# Mutations in a nanobody against phosphocarrier protein HPr

The target is the bacterial phosphocarrier protein HPr: MSRAERRVTVASPVGLHARPAARFVTAASEFDGEVRIARPSGASVPATSMLAVLALGVRCGEEIVITAEGEGAEELLDRLAEIAATP

The starting nanobody, numbered sequentially rather than by an antibody scheme: QLQLVESGGGLVQPGGSLRLSCAASGFTIIDNEMAWVRQPHGKGLEYIATISSGGGKILYSDSVKGRFTISRDNAKNTLYLQMNSLKPEDTAMYYCARLALEDDDALVYKGQGTQVTVSS

A model of the two together, with the target as the first chain:
Amino acid sequence: MSRAERRVTVASPVGLHARPAARFVTAASEFDGEVRIARPSGASVPATSMLAVLALGVRCGEEIVITAEGEGAEELLDRLAEIAATP
Amino acid sequence: QLQLVESGGGLVQPGGSLRLSCAASGFTIIDNEMAWVRQPHGKGLEYIATISSGGGKILYSDSVKGRFTISRDNAKNTLYLQMNSLKPEDTAMYYCARLALEDDDALVYKGQGTQVTVSS
Repeated sequence: MSRAERRVTVASPVGLHARPAARFVTAASEFDGEVRIARPSGASVPATSMLAVLALGVRCGEEIVITAEGEGAEELLDRLAEIAATP
Repeated sequence: QLQLVESGGGLVQPGGSLRLSCAASGFTIIDNEMAWVRQPHGKGLEYIATISSGGGKILYSDSVKGRFTISRDNAKNTLYLQMNSLKPEDTAMYYCARLALEDDDALVYKGQGTQVTVSS
């Protein structure tokens, strides 16, 4: 069982909202396994729920922690990190 | 016009249970991802649970997993949150929510909320 974790600073000017959030959730939803996201000291929430991601309230410049469990977890985290870090 | 009306909140002792309801109008809940979120006094929104559109996929925040159950009654167009083993930390205004997709932005639309207070 593969489990991976990535810390990412969100670079989107709108934070993890709107189109960047939709791209993030879509990518997470295509993964065959569990994907969760949290603020550094917060409870983790499912990265496959648009409402869960929006409710985190992540702004530009803030850090998130993404965890993925399943085959291909590191590759998924590479994609999610790229989405979050893209201005 | 879209409307969400939460109800069922109240004062309850630690360890107790409550069932929240959310009556939806202006759209069909089965066609939409629906969620419960909460806001403790003076804090930001906290995600609780999601039920997916059409698919029956149900997801929870780690903070409530095992204690809360989200469900819906499609015939009544109503969303529910069964809350068991309530703790003082669960005290908050509870909202049901759906996406409000205007001008390509994904926004959270929620009702007026219902207060849940867990205290001895």

Every structure and outcome here is a computer prediction, with binding judged from a modelled interface rather than measured.

Step 1. The starting nanobody is the first template, the design to beat. Its E33 packs against HPr's S49 and L51 and hydrogen-bonds to S49 and the backbone of M50 and L51, so what does E33T do? Predicted affinity falls, and the template stays. The variant cannot be placed reliably on HPr. Threonine is probably too short to reach the start of the target helix, where backbone NH groups would suit a carboxylate.

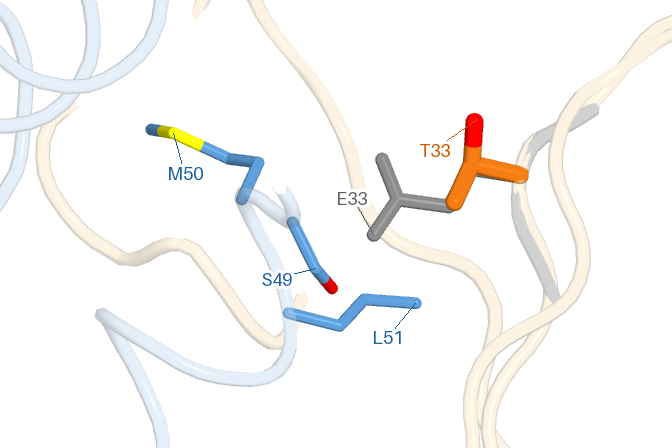
E33T laid onto the template's pose, with the old side chain in gray, the new one in orange and HPr's S49, M50 and L51 in blue. Dashes in these pictures mark polar contacts in a single prediction; the text counts only contacts that most of the models share.

Step 2. What comes of A100Q, at a nanobody position with no consistent contact with HPr? The predicted gain is large, and this variant becomes the template. Q100 makes no lasting contact either, but nanobody D105 gains a hydrogen bond to the backbone of HPr's A18, while nanobody D104 loses its salt bridge to HPr's R19. The effect may be indirect, through a change in how this binding loop sits.

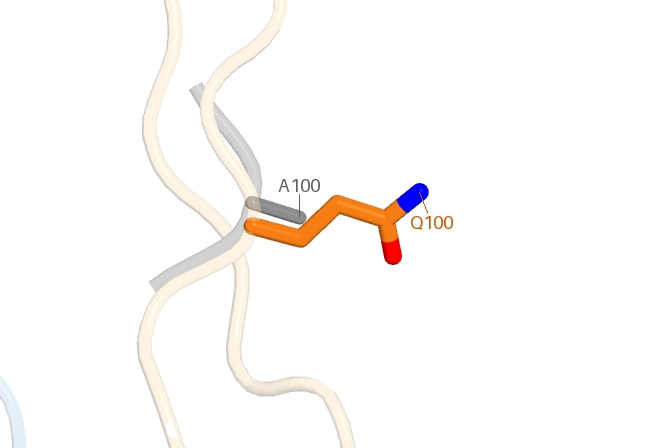
A100Q, with no HPr residue near enough to draw.

Step 3. The nanobody's L59 rests against P46 in an HPr loop. How does L59Y compare? It is predicted to bind far worse and is dropped. No dependable bound structure emerges, so the reason is uncertain, though a rigid ring may fit beside the proline less easily than leucine.

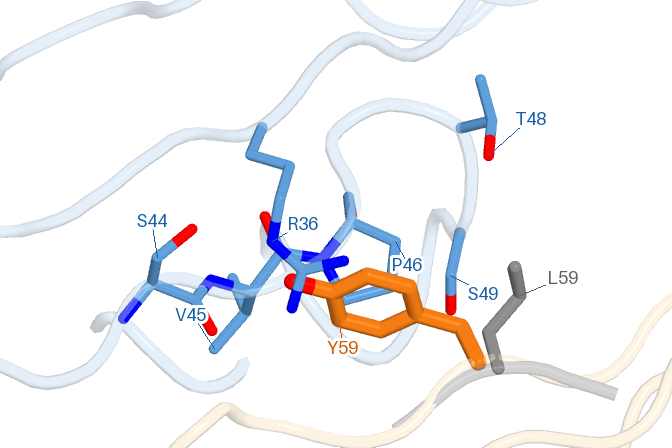
L59Y superimposed on the template's pose, near HPr residues including P46, T48 and S49.

Step 4. V108I adds one carbon to a side chain that touches HPr's helical residues L51 and L54. What follows? Predicted affinity rises, and V108I joins A100Q in the template. I108 contacts HPr's L54 and A55, plausibly covering more of this nonpolar surface. Nanobody T50 trades its hydrogen bond and packing with the target's S49 for packing against L51, and nanobody E33 loses its bond to the L51 backbone.

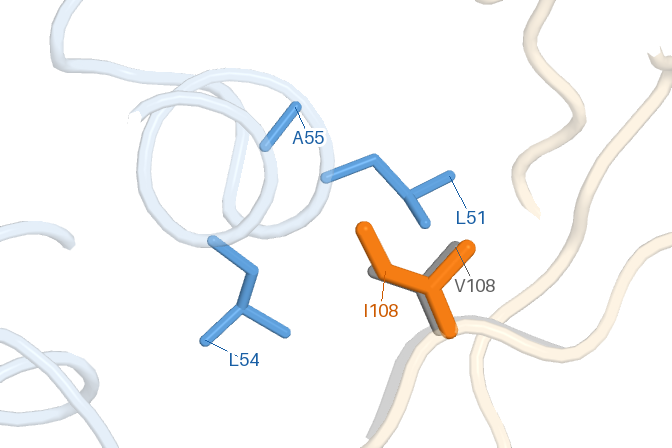
V108I beside HPr's L51, L54 and A55.

Step 5. With nanobody T50 now against HPr's L51, what is the effect of T50V, which swaps a hydroxyl for a methyl? The result is a large predicted loss, so threonine stays. V50 only grazes HPr's S49, and two backbone hydrogen bonds disappear: nanobody Y60 to target R36, and nanobody D62 to target S44. Despite its similar shape, valine seems to disturb the seating of the neighbouring interface.

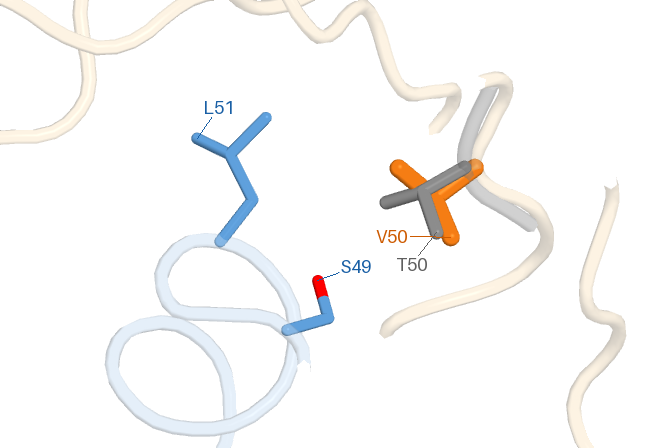
T50V with HPr's S49 and L51.

Step 6. Nanobody L107 just brushes HPr's L54. Does L107Y change the prediction? Predicted affinity is about the same, and the template keeps leucine. Tyrosine makes equally faint contact with L54, suggesting that this position lies at the rim, where extra bulk goes unused.

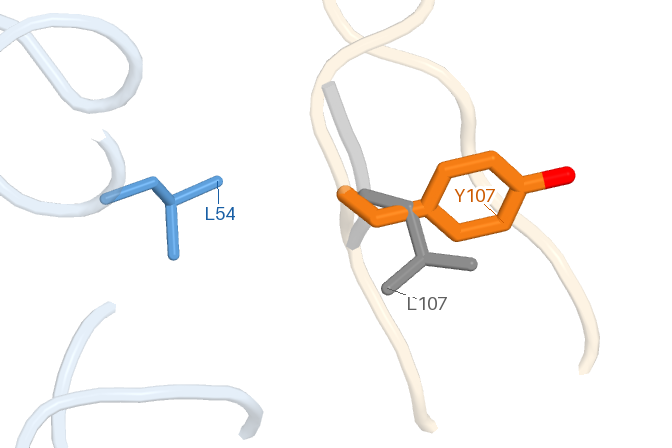
L107Y next to HPr's L54.

Step 7. What happens when D105I removes the charge from a residue that lies against HPr's A18? The variant comes out level in the prediction and is not carried forward. Isoleucine contacts the same alanine, so this spot apparently does not require an acid.

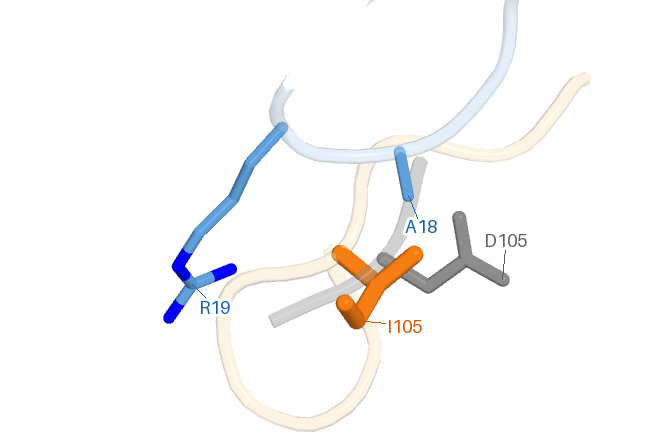
D105I with HPr's A18 and R19.

Step 8. Nanobody L59 still contacts HPr's P46. How does L59Y fare in a template that includes V108I? It comes out behind in the prediction, and leucine remains. Y59 keeps the P46 contact and hydrogen-bonds to HPr's T48. Nanobody E33 and T50 both pack against the target's S49 again, with T50 also bonding to it but leaving L51. The added contacts presumably fail to repay the cost of accommodating the ring.

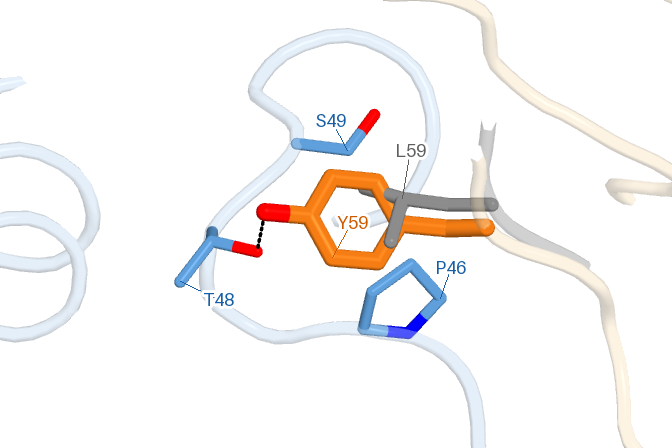
L59Y beside HPr's P46, T48 and S49.

Step 9. The nanobody's A35 meets HPr's L51. What does the larger side chain of A35L bring? Predicted affinity falls steeply, and the mutation is discarded. The model finds no convincing binding arrangement. Alanine probably leaves a hollow for the target's leucine, which a second leucine would obstruct.

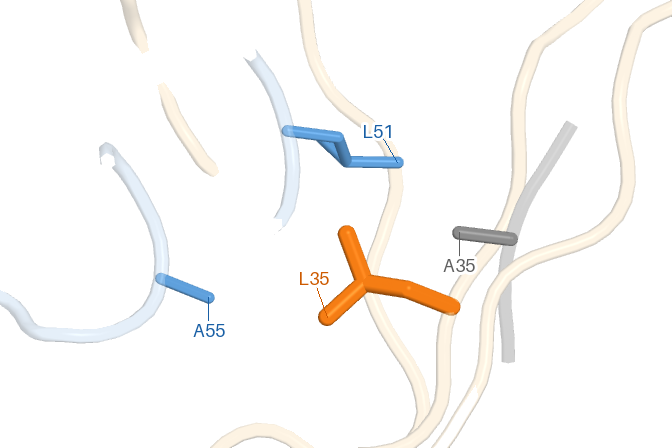
A35L with HPr's L51 and A55.

Step 10. L59I moves the branch point of the side chain that touches HPr's P46. How does the isomer perform? Predicted affinity is much lower, leaving the template unchanged. I59 still touches P46, while nanobody T50 loses contact with HPr's L51. That hardly explains so large an effect, though branching next to the backbone may alter the fit.

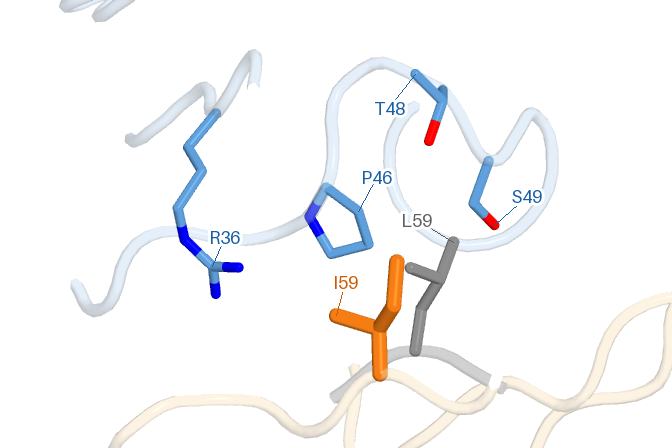
L59I among HPr's R36, P46, T48 and S49.

Step 11. Nanobody E33 now hydrogen-bonds to HPr's S49 and leans on L51. Where does E33H leave the design? It lands far behind in the prediction, so glutamate is retained. There is no trustworthy model of the complex. Histidine can form hydrogen bonds, but probably cannot reproduce glutamate's reach and negative charge.

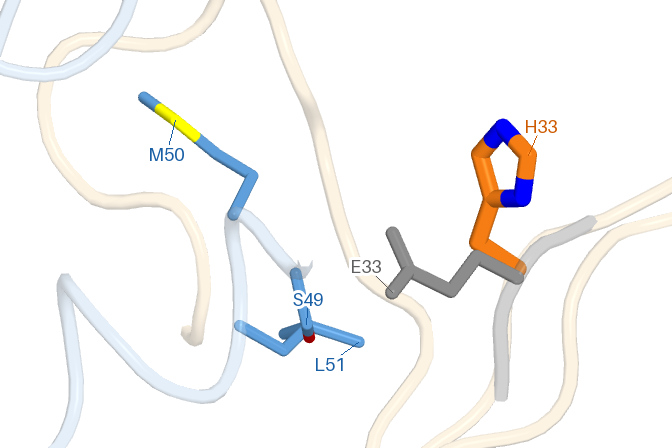
E33H laid onto the template's pose, with HPr's S49, M50 and L51.

Step 12. Nanobody I58 has no persistent contact with the target. What does I58K do? The variant is predicted to bind better and becomes the template, keeping A100Q/V108I. K58 also makes no regular contact, although nanobody I108 now reaches HPr's L51. The contacts give no direct explanation; a small shift in the nanobody's seating is one possibility.

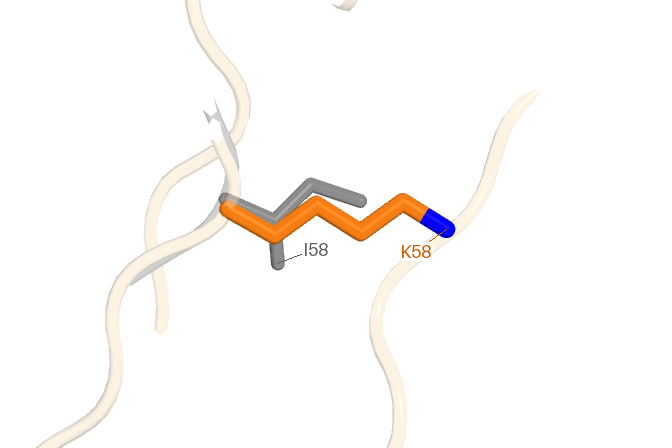
I58K, with no target residue close enough to show.

Step 13. E33R reverses the charge of the residue that bonds to HPr's S49 and touches L51. What is the outcome? Predicted affinity falls sharply, and E33 stays. The variant has no reliable placement on HPr. Arginine is likely too bulky here, and its positive charge is a poor match for the start of a helix.

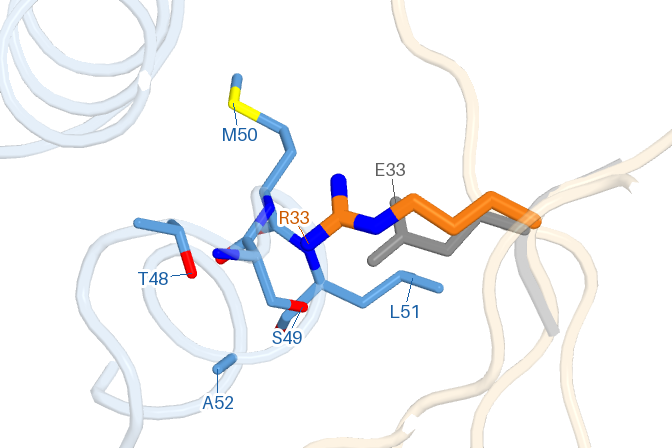
E33R overlaid on the template's pose, with HPr's T48, S49, M50, L51 and A52.

Step 14. Nanobody R98 makes only glancing contact with HPr's L51. Does R98K matter? Predicted affinity scarcely moves, and the template is kept. Lysine preserves both the positive charge and the marginal contact, which probably makes the two interchangeable from the target's side.

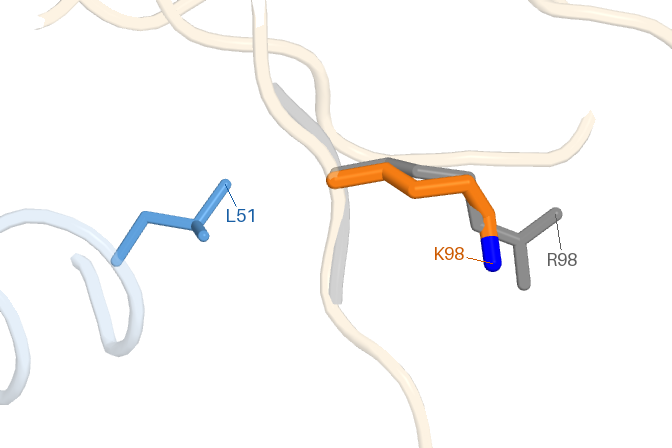
R98K near HPr's L51.

Step 15. With K58 now its neighbour, nanobody L59 continues to rest on HPr's P46. What does L59Y give in this setting? It gives a large predicted loss and is set aside. Y59 contacts P46 without the T48 hydrogen bond of step 8, and nanobody D62 stops packing against HPr's S44. Tyrosine has now trailed on three templates, which points to a poor local fit.

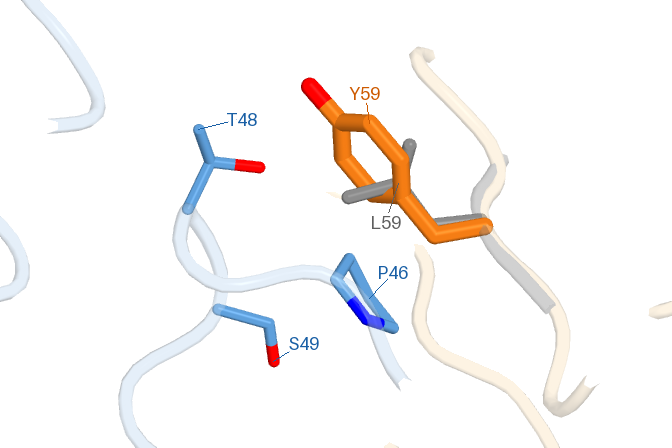
L59Y with HPr's P46, T48 and S49.

Step 16. What about E33D, which keeps the charge but shortens the side chain that meets HPr's S49 and L51? It is predicted to bind much worse, so the template stands. No credible bound structure is obtained. Charge alone appears insufficient: together with threonine, histidine and arginine, aspartate suggests that the site needs a carboxylate at glutamate's length.

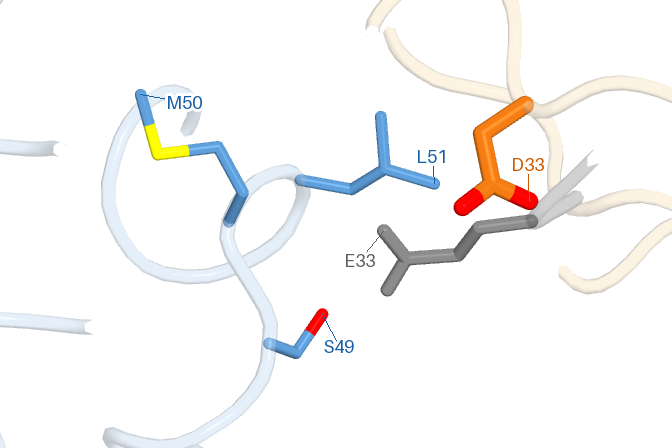
E33D beside HPr's S49, M50 and L51.

Step 17. In the current template, nanobody T50 only skims HPr's S49. How does T50R turn out? Predicted affinity is far lower, and threonine is kept. The model cannot settle on a complex, perhaps because a long, charged side chain has no room between the proteins. Since the much smaller valine also lost, both compact size and the hydroxyl may matter.

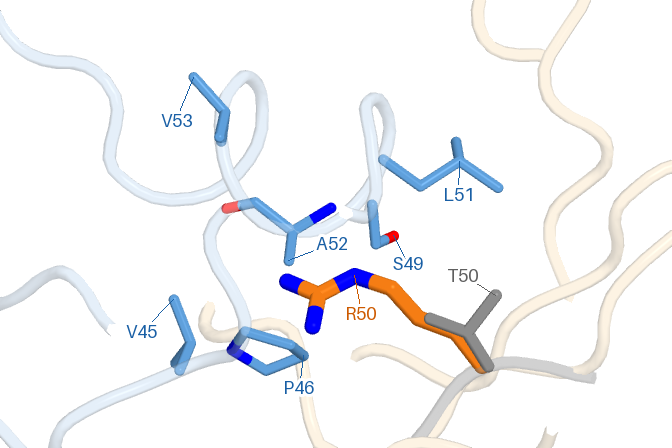
T50R placed on the template's pose, among HPr residues including P46, S49, L51 and A52.

Step 18. L59W puts an indole where leucine meets HPr's P46. What results? The variant comes out behind in the prediction and is not adopted. W59 lies against HPr's P46 and T48 and hydrogen-bonds to T48, while nanobody E33 regains its bond to the target's L51 backbone. Both milder losses at position 59 feature a T48 bond, which may partly offset a shape less suitable than leucine's.

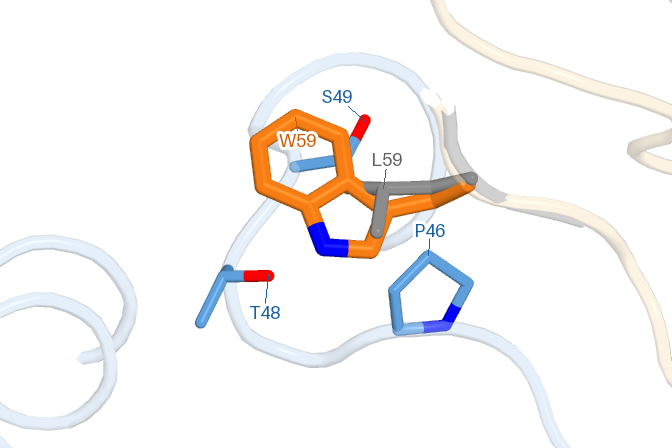
L59W with HPr's P46, T48 and S49.

The best design overall carries I58K/A100Q/V108I, has a confidently modelled interface and is predicted to bind far better than the start: QLQLVESGGGLVQPGGSLRLSCAASGFTIIDNEMAWVRQPHGKGLEYIATISSGGGKKLYSDSVKGRFTISRDNAKNTLYLQMNSLKPEDTAMYYCARLQLEDDDALIYKGQGTQVTVSS

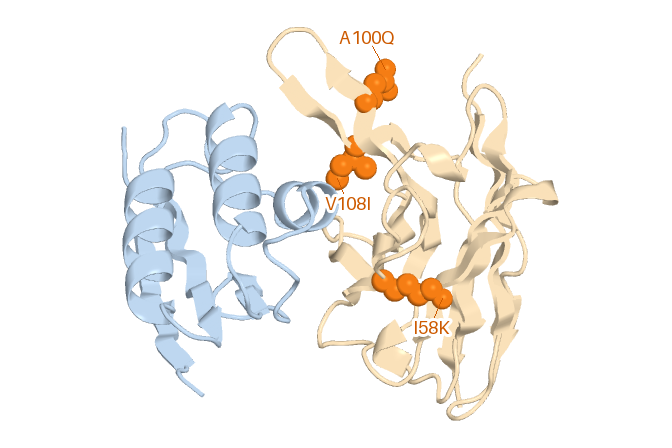
The final complex, with HPr in pale blue, the nanobody in pale orange and the side chains that differ from the start as orange spheres.

The predictions favor a binder that surrounds HPr's L51 and its helical neighbours with well-fitted nonpolar groups. On the nanobody, that means a small A35 against L51, L99 against M50 and L51, and isoleucine rather than valine at 108 against L51, L54 and A55. Beside this patch, they favor glutamate at 33 to hydrogen-bond to HPr's S49, threonine at 50, and leucine at 59 against HPr's P46.

Nanobody Y47 covers the target's V45, P46 and A52, while nanobody Y60 and D62 make polar contacts with the target's R36, and D62 with S44 too, though no step tests these three positions. Glutamine at 100 and lysine at 58 bring predicted gains, apparently indirectly, and the mutations tried at nanobody positions 98, 105 and 107 make little difference.

The predictions argue against enlarging the nanobody's A35, replacing its E33 or T50 even with close relatives, and putting isoleucine or an aromatic ring at 59. On this surface, they appear to reward side chains of fitting length and shape more than additional contacts.